# Fitting a minibinder to a Nudix hydrolase domain

This site on a Nudix hydrolase domain-containing protein from Bursaphelenchus mixes leucines and aromatic rings with arginines and glutamates. A binder has to cover the greasy parts without leaving buried polar groups unpaired. The structures and outcomes here are all computed predictions, untested by experiment.

Target: MGFATITSSAVIIPSTATPLESVPGSAQAMAAASASKANRRWKSKNGERVRDACGYRLRAAGICARRNSAGEWELLLVSAQRGPHGWVIPGGGIELGEQIHEAVLREVEEEAGVRCEILETLGEFKCDDRLHRTTLFLLNAVEALDEWEDGRSGRQRRWAELRHAFELVKPTQRIMLELSAQRM

Starting 72-residue binder: MSREEEEARRRVREAVEAKGEKVSDAFLDFAMMVALYYARDEKDPAEKIRKLALFAAFVLKEWAGIDIEVEE

Computed backbone of the complex, before any changes:
Amino acid sequence: MGFATITSSAVIIPSTATPLESVPGSAQAMAAASASKANRRWKSKNGERVRDACGYRLRAAGICARRNSAGEWELLLVSAQRGPHGWVIPGGGIELGEQIHEAVLREVEEEAGVRCEILETLGEFKCDDRLHRTTLFLLNAVEALDEWEDGRSGRQRRWAELRHAFELVKPTQRIMLELSAQRM
Amino acid sequence: MSREEEEARRRVREAVEAKGEKVSDAFLDFAMMVALYYARDEKDPAEKIRKLALFAAFVLKEWAGIDIEVEE
């Protein structure tokens, strides 16, 4: 039942402003202490999406870039799971109790089968149409796995040349690569 | 890394330092990667260096808040 705008399938961040035990979600709901249903919750695992006080789903995404043997940049993309077929920068919603930097590493390993380390936090991109706030990270690939969680379900990964990567991603993700994102 | 990319990167880092700012190698690589996309069709080496530096400066301003001046 969603609280606010949408309550469907997966959530969190410490966007709550409550001083001590972060209550889930909206800070303002005053603490676990008070609030009515605004006190809820965080769903665990696959059932709950972590959102900020305004209902934005909190997400992390990772730009994993490398140079090929010709010295040209390549970006790690994964096949899209919804909508028209396409390619996307790996990422997803944070889970209850998870920090945003943990989420990006988990999502890239689950979706693309690549273990990474974080080189930089690049900023945050907000998409009002979808009510998403995505923190974008620059990553270094440490290890590519031959089998990985989403790969077992048929999801593919691709190291795409820079020009093609910008053209292959959805327009909203291209904007994240382009420079119009807001900073936090 | 091409000669144009190396030169543009050097100019951008020098401009950052001239402002008394700092930028990590990783963030500068990100800025150059984006600039390479936007300057991808430029064939003249001198113009490519100029465009790369300008686009990278724009990335640093928008994403890192570092406002530098590079030669047009």

Each variant is built on the current lead and compared with it. Swapped residues always belong to the binder, and the partners they touch belong to the target.

## Helix 2 and its neighbours

The first variant has glutamine in place of Phe27, which rests on Glu120 and Leu122, and valine in place of Ala64, which has no steady partner. Should these swaps be adopted, the target is predicted to be held more weakly. No reliable pose emerges, though glutamine plausibly covers Leu122 less well than a ring.

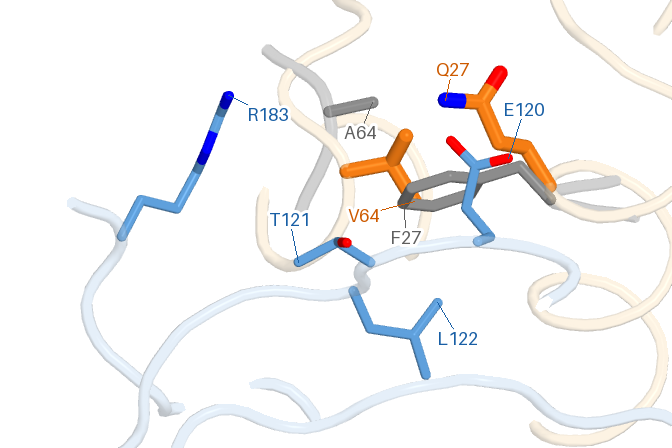
Glutamine in place of Phe27 and valine in place of Ala64, with old side chains gray, new ones orange, and target Glu120, Leu122 and Arg183 blue. In every panel, a dashed line is a polar contact in that particular model; the text counts only contacts that most of the models share.

Next, arginine in place of Phe27 accompanies leucine in place of Met33, which lies against Trp73, Leu75 and Leu162. Introducing them lowers predicted affinity. The placement is uncertain, and either the lost ring or leucine's branched shape could be responsible.

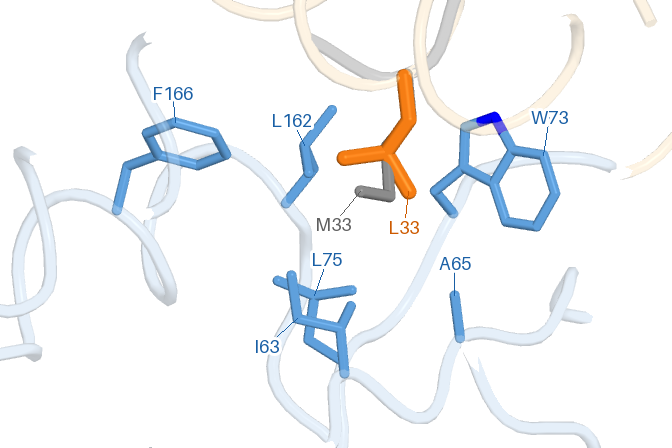
Leucine in place of Met33, with target Trp73, Leu75 and Leu162.

Histidine in place of Tyr37 alters a contact with Arg163 and Phe166, while leucine in place of Trp63 alters one with Leu122, Gly123, Leu136 and Leu179. Bearing both, the binder is expected to bind far less strongly. It finds no dependable pose, perhaps because both replacements offer less surface to bury.

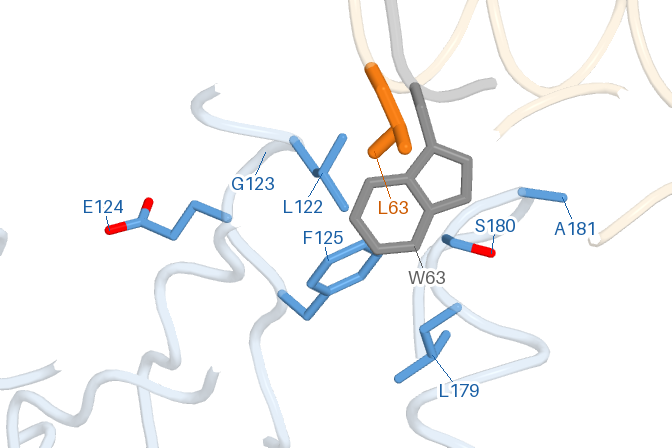
Leucine in place of Trp63, with target Leu122, Gly123 and Leu179.

Leucine in place of Ala26, which touches Leu119, comes with glutamine in place of Tyr37. Should these be adopted, the target is expected to be held much more weakly. With the pose unresolved, crowding at 26 and loss of the ring at 37 remain guesses.

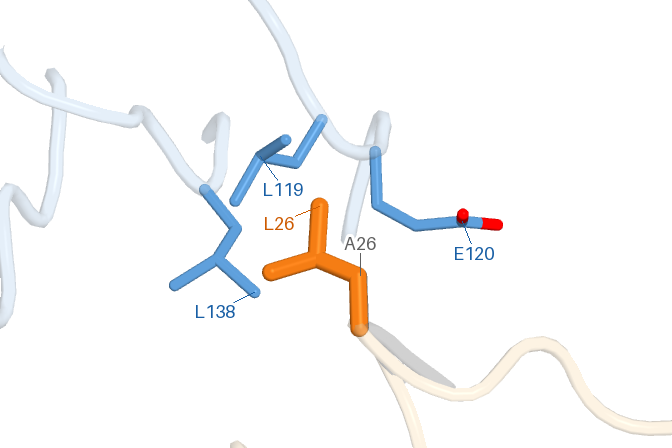
Leucine in place of Ala26, with target Leu119, Glu120 and Leu138.

Now take tyrosine in place of Phe27, over Glu120 and Leu122, and tyrosine in place of Phe55, which has no steady partner. Introducing the pair raises predicted affinity, making this the current lead. Tyr27 keeps its packing and adds a hydrogen bond to the target's Leu122 backbone, while Tyr55 stays unengaged. That bond is a likely contributor, although neither swap is tested alone.

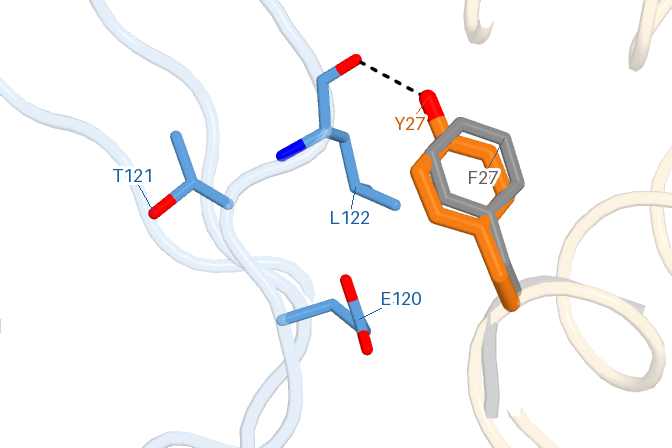
Tyrosine in place of Phe27, with target Glu120, Thr121 and Leu122.

Another variant puts leucine in place of both Glu5, which forms a salt bridge with Arg67, and Phe30, which sits on Leu122 and Leu138. Bearing these, the binder is predicted to bind far less strongly. No convincing pose results. Losing the charge pair, the aromatic bulk or both could explain it.

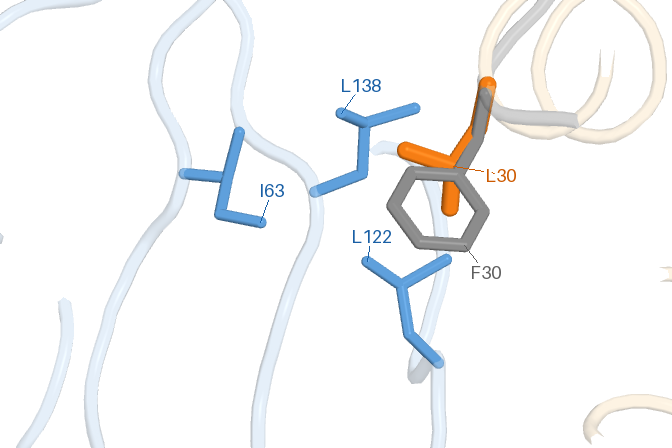
Leucine in place of Phe30, with target Ile63, Leu122 and Leu138.

## The end of helix 2

Aspartate goes in place of Leu36, which only grazes Trp73 and Leu162, and tryptophan in place of Asp41, a loop residue without a steady partner. Should both be adopted, the modelled hold on the target weakens. Neither newcomer engages, and binder Phe30 gains Ile63, so the contacts do not explain the decline.

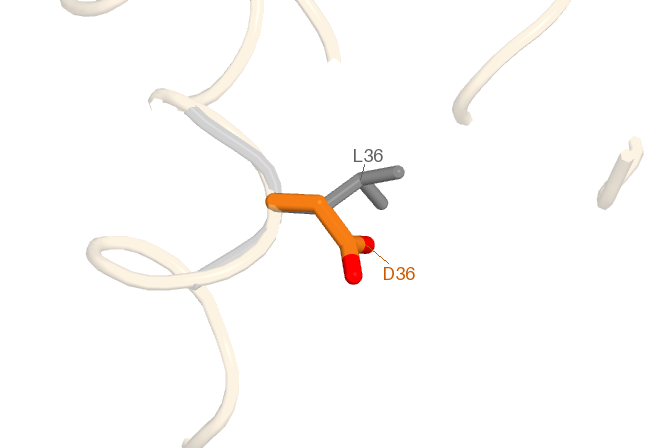
Aspartate in place of Leu36, with no target residue near enough to draw.

Methionine in place of Leu36 is paired with aspartate in place of Tyr37, which now leans on Leu162, Arg163 and Phe166. Introducing them sharply lowers computed affinity. The pose is unreliable, but a short carboxylate seems a poor substitute for a ring here, even beside an arginine.

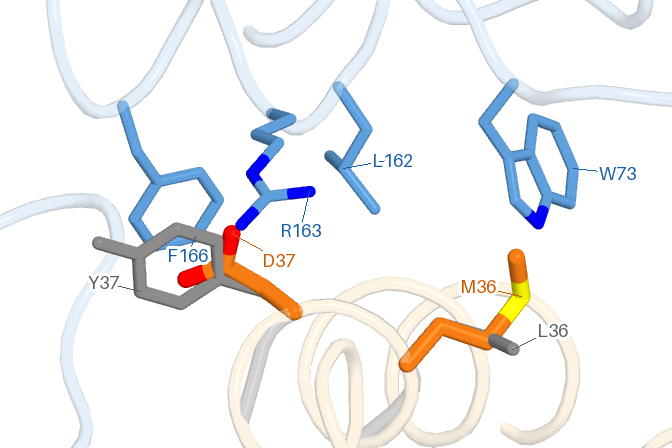
Aspartate in place of Tyr37 and methionine in place of Leu36, with target Leu162, Arg163 and Phe166.

Histidine in place of Tyr37 and leucine in place of Trp63 return on the current lead, where the tryptophan touches Leu122 and Leu136. Bearing them, the binder is expected to bind less strongly. It shifts position, with His37 keeping only Phe166 and Leu63 meeting Phe125. The larger rings probably help seat it.

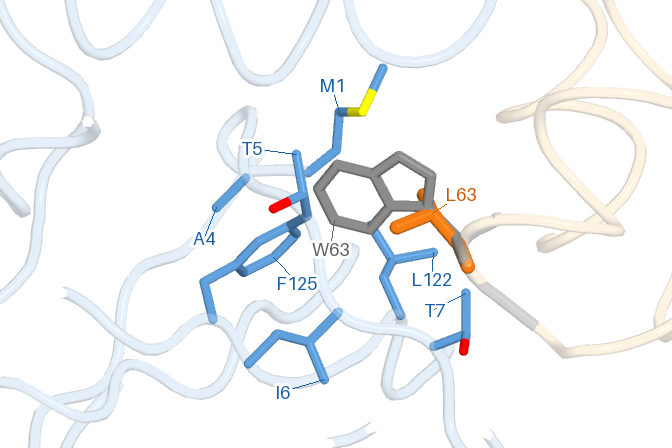
Leucine in place of Trp63, with target Leu122, Phe125 and N-terminal residues.

## Helix 3 and the target's tail

Here asparagine goes in place of both Phe58, which rests on Leu179, and Glu62, which brushes Arg183. Should these be adopted, the target is predicted to be held more tightly, so both join the current lead. Asn58 hydrogen-bonds to the backbone of Ala181, and Asn62 to that of Leu179 and Ser180. Binder Val59 also gains a backbone-to-backbone bond with Ser180. Short amides can both donate and accept hydrogen bonds, which probably suits the accessible main chain where the target's helix ends.

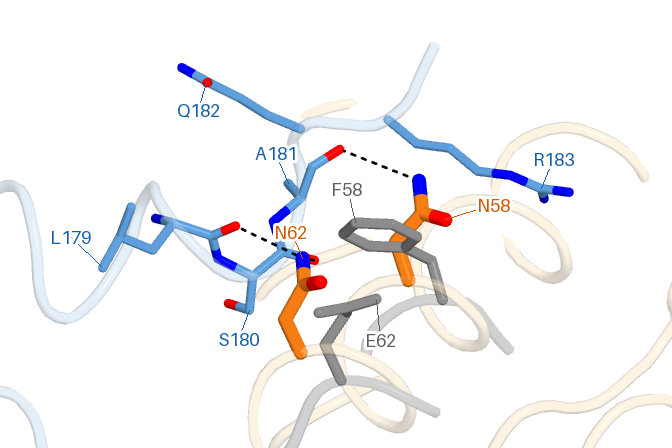
Asparagine in place of Phe58 and Glu62, with target Leu179 through Arg183.

Phenylalanine in place of Val59 and alanine in place of Asn62 change residues bonded to Ser180. Introducing them lowers predicted affinity. Neither new residue keeps a steady contact, and binder Trp63 loses its hydrogen bond to Ser180. Alanine lacks the amide, and the bulky ring may keep the backbones apart.

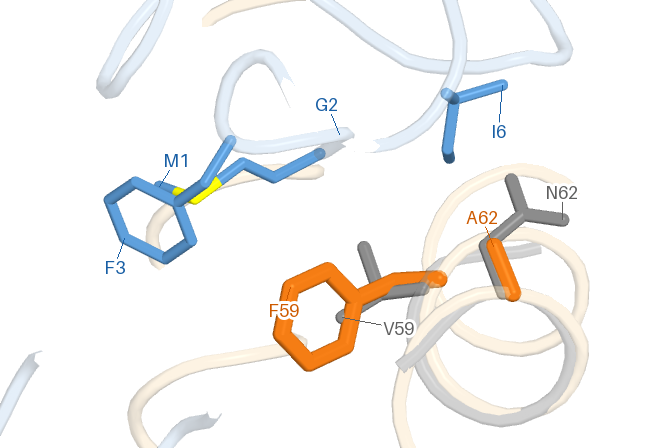
Alanine in place of Asn62 and phenylalanine in place of Val59, with target Met1, Gly2, Phe3 and Ile6.

## Across both helices

Phenylalanine now goes in place of Tyr38, which contacts Phe166, Glu178 and Ala181, and in place of Leu54, which just reaches Arg183. Bearing both, the binder is predicted to bind far more strongly and becomes the current lead. Phe38 settles on Leu177, Glu178 and Ala181, and Phe54 lies against Arg183. Elsewhere, binder Phe30 gains Leu136, Val34 gains Phe166, Met33 trades Leu75 for Ala65, and Tyr37 leaves Leu162. Dropping a hydroxyl may ease burial, and rings pair well with arginine, but the two effects cannot be separated.

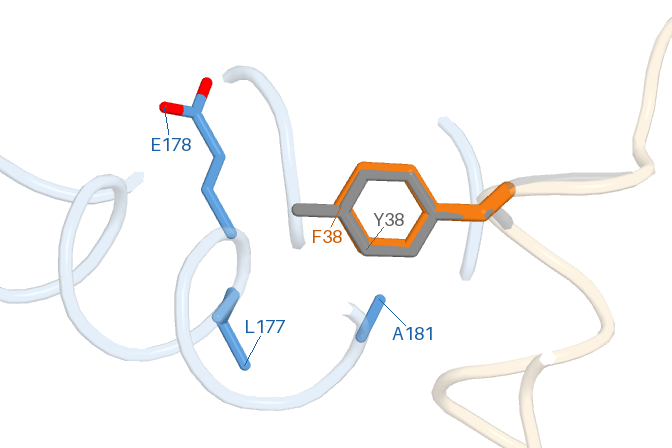
Phenylalanine in place of Tyr38, with target Leu177, Glu178 and Ala181.

Arginine in place of Phe54, the partner of target Arg183, comes with valine in place of Asn58, which spans Ala181 to Arg183. Should these be adopted, the expected hold is much weaker. Arg54 has no steady partner, Val58 touches Leu179, and helix 2 largely reverts to its earlier contacts. Charge repulsion and the lost hydrogen bond are plausible causes.

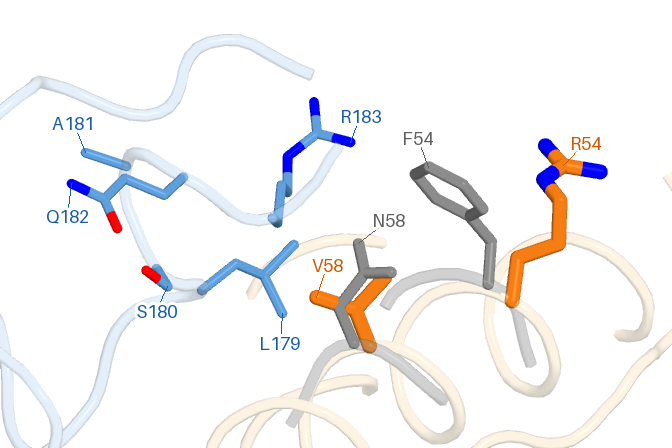
Valine in place of Asn58 and arginine in place of Phe54, with target Leu179 through Arg183.

Leucine in place of Phe30, now covering Ile63, Leu122 and Leu136, accompanies aspartate in place of Asn58, which bonds to Ala181. Introducing them greatly lowers predicted affinity and leaves no trustworthy pose. Leucine may underfill the patch, and aspartate's carboxylate cannot donate a hydrogen bond.

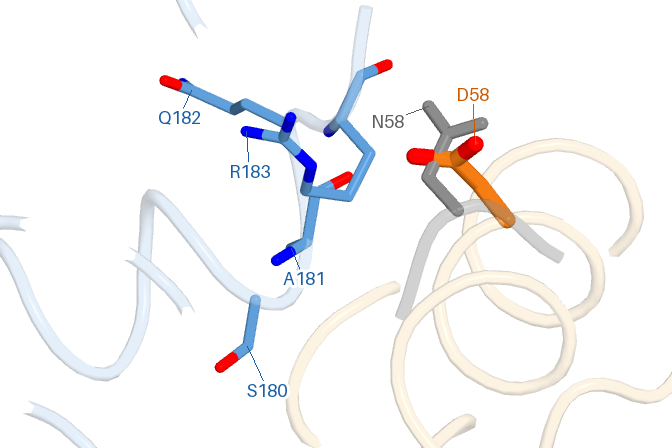
Aspartate in place of Asn58, with target Ser180 through Arg183.

Phenylalanine goes in place of Ala26, beside Leu119, and lysine in place of Tyr27, over Glu120 and Leu122. Bearing these, the binder is expected to bind far less strongly. Phe26 reaches a hydrophobic cluster including Ile63, Trp73 and Leu122, and Lys27 forms a salt bridge with Glu120. However, the binder shifts, losing the bond to Leu122's backbone and Glu5's bridge to target Arg67. The new ring probably displaces binder Phe30, which leaves Leu122.

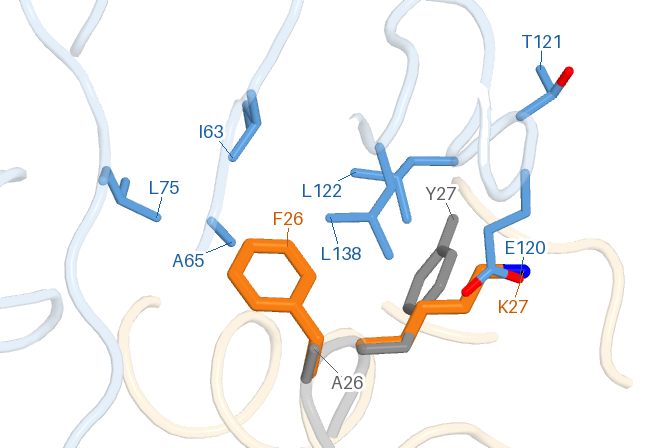
Phenylalanine in place of Ala26 and lysine in place of Tyr27, with target Ile63, Leu75, Glu120 and Leu122.

Glutamate goes in place of both Phe54, against Arg183, and Val59, against Ser180. Should these be adopted, the target is predicted to be held far more weakly. The pose moves, and Glu59 hydrogen-bonds to Ser180 without the former backbone pairing. Glu54 finds no steady partner, suggesting that opposite charge cannot simply replace the ring.

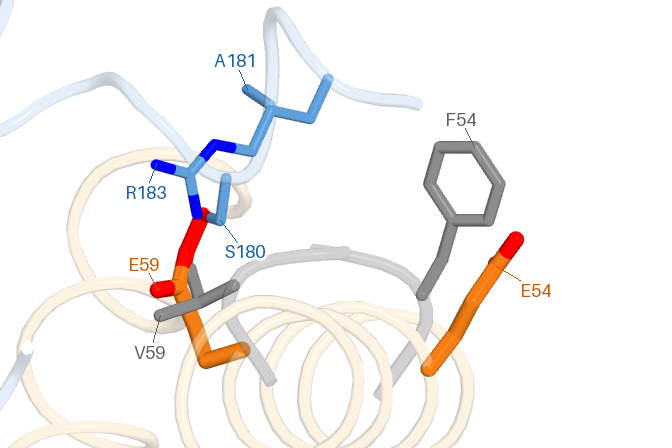
Glutamate in place of Val59 and Phe54, with target Ser180, Ala181 and Arg183.

## What this surface wants

The best design carries Tyr27, Phe38, Phe54, Tyr55, Asn58 and Asn62, and is predicted to bind far more strongly than the start.

Final sequence: MSREEEEARRRVREAVEAKGEKVSDAYLDFAMMVALYFARDEKDPAEKIRKLAFYAANVLKNWAGIDIEVEE

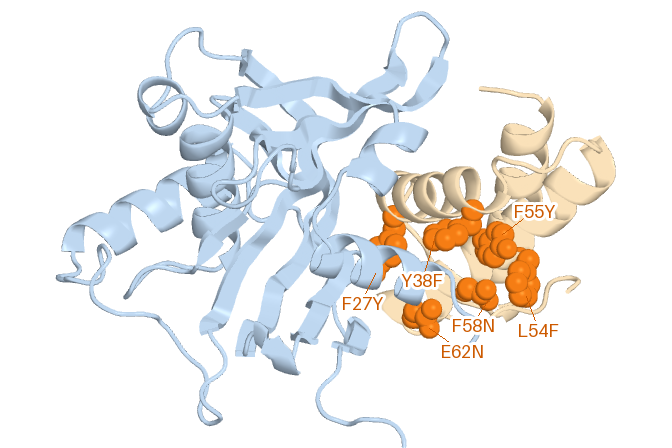
The final complex, with the target pale blue, the binder pale orange and changed side chains as orange spheres.

The predictions favor an aromatic face on binder helix 2: Tyr27 bonding to the target's Leu122 backbone, Phe30 over Ile63 and nearby leucines, and Phe38 by Leu177. Binder Tyr37 covers Arg163 and Phe166 while hydrogen-bonding to Glu167 and Arg174. On helix 3, they favor Phe54 against target Arg183, a broad Trp63 over Leu122 and Leu136, and neutral amides at 58 and 62 that, with a compact Val59, bond to the target's C-terminal backbone.

They disfavor shrinking the rings at binder positions 30, 37 and 63, adding bulk at 26 or 59, and placing charges at 27, 37, 54 or 58, even near an opposite charge. Since every variant carries two swaps, each single-position preference remains an inference.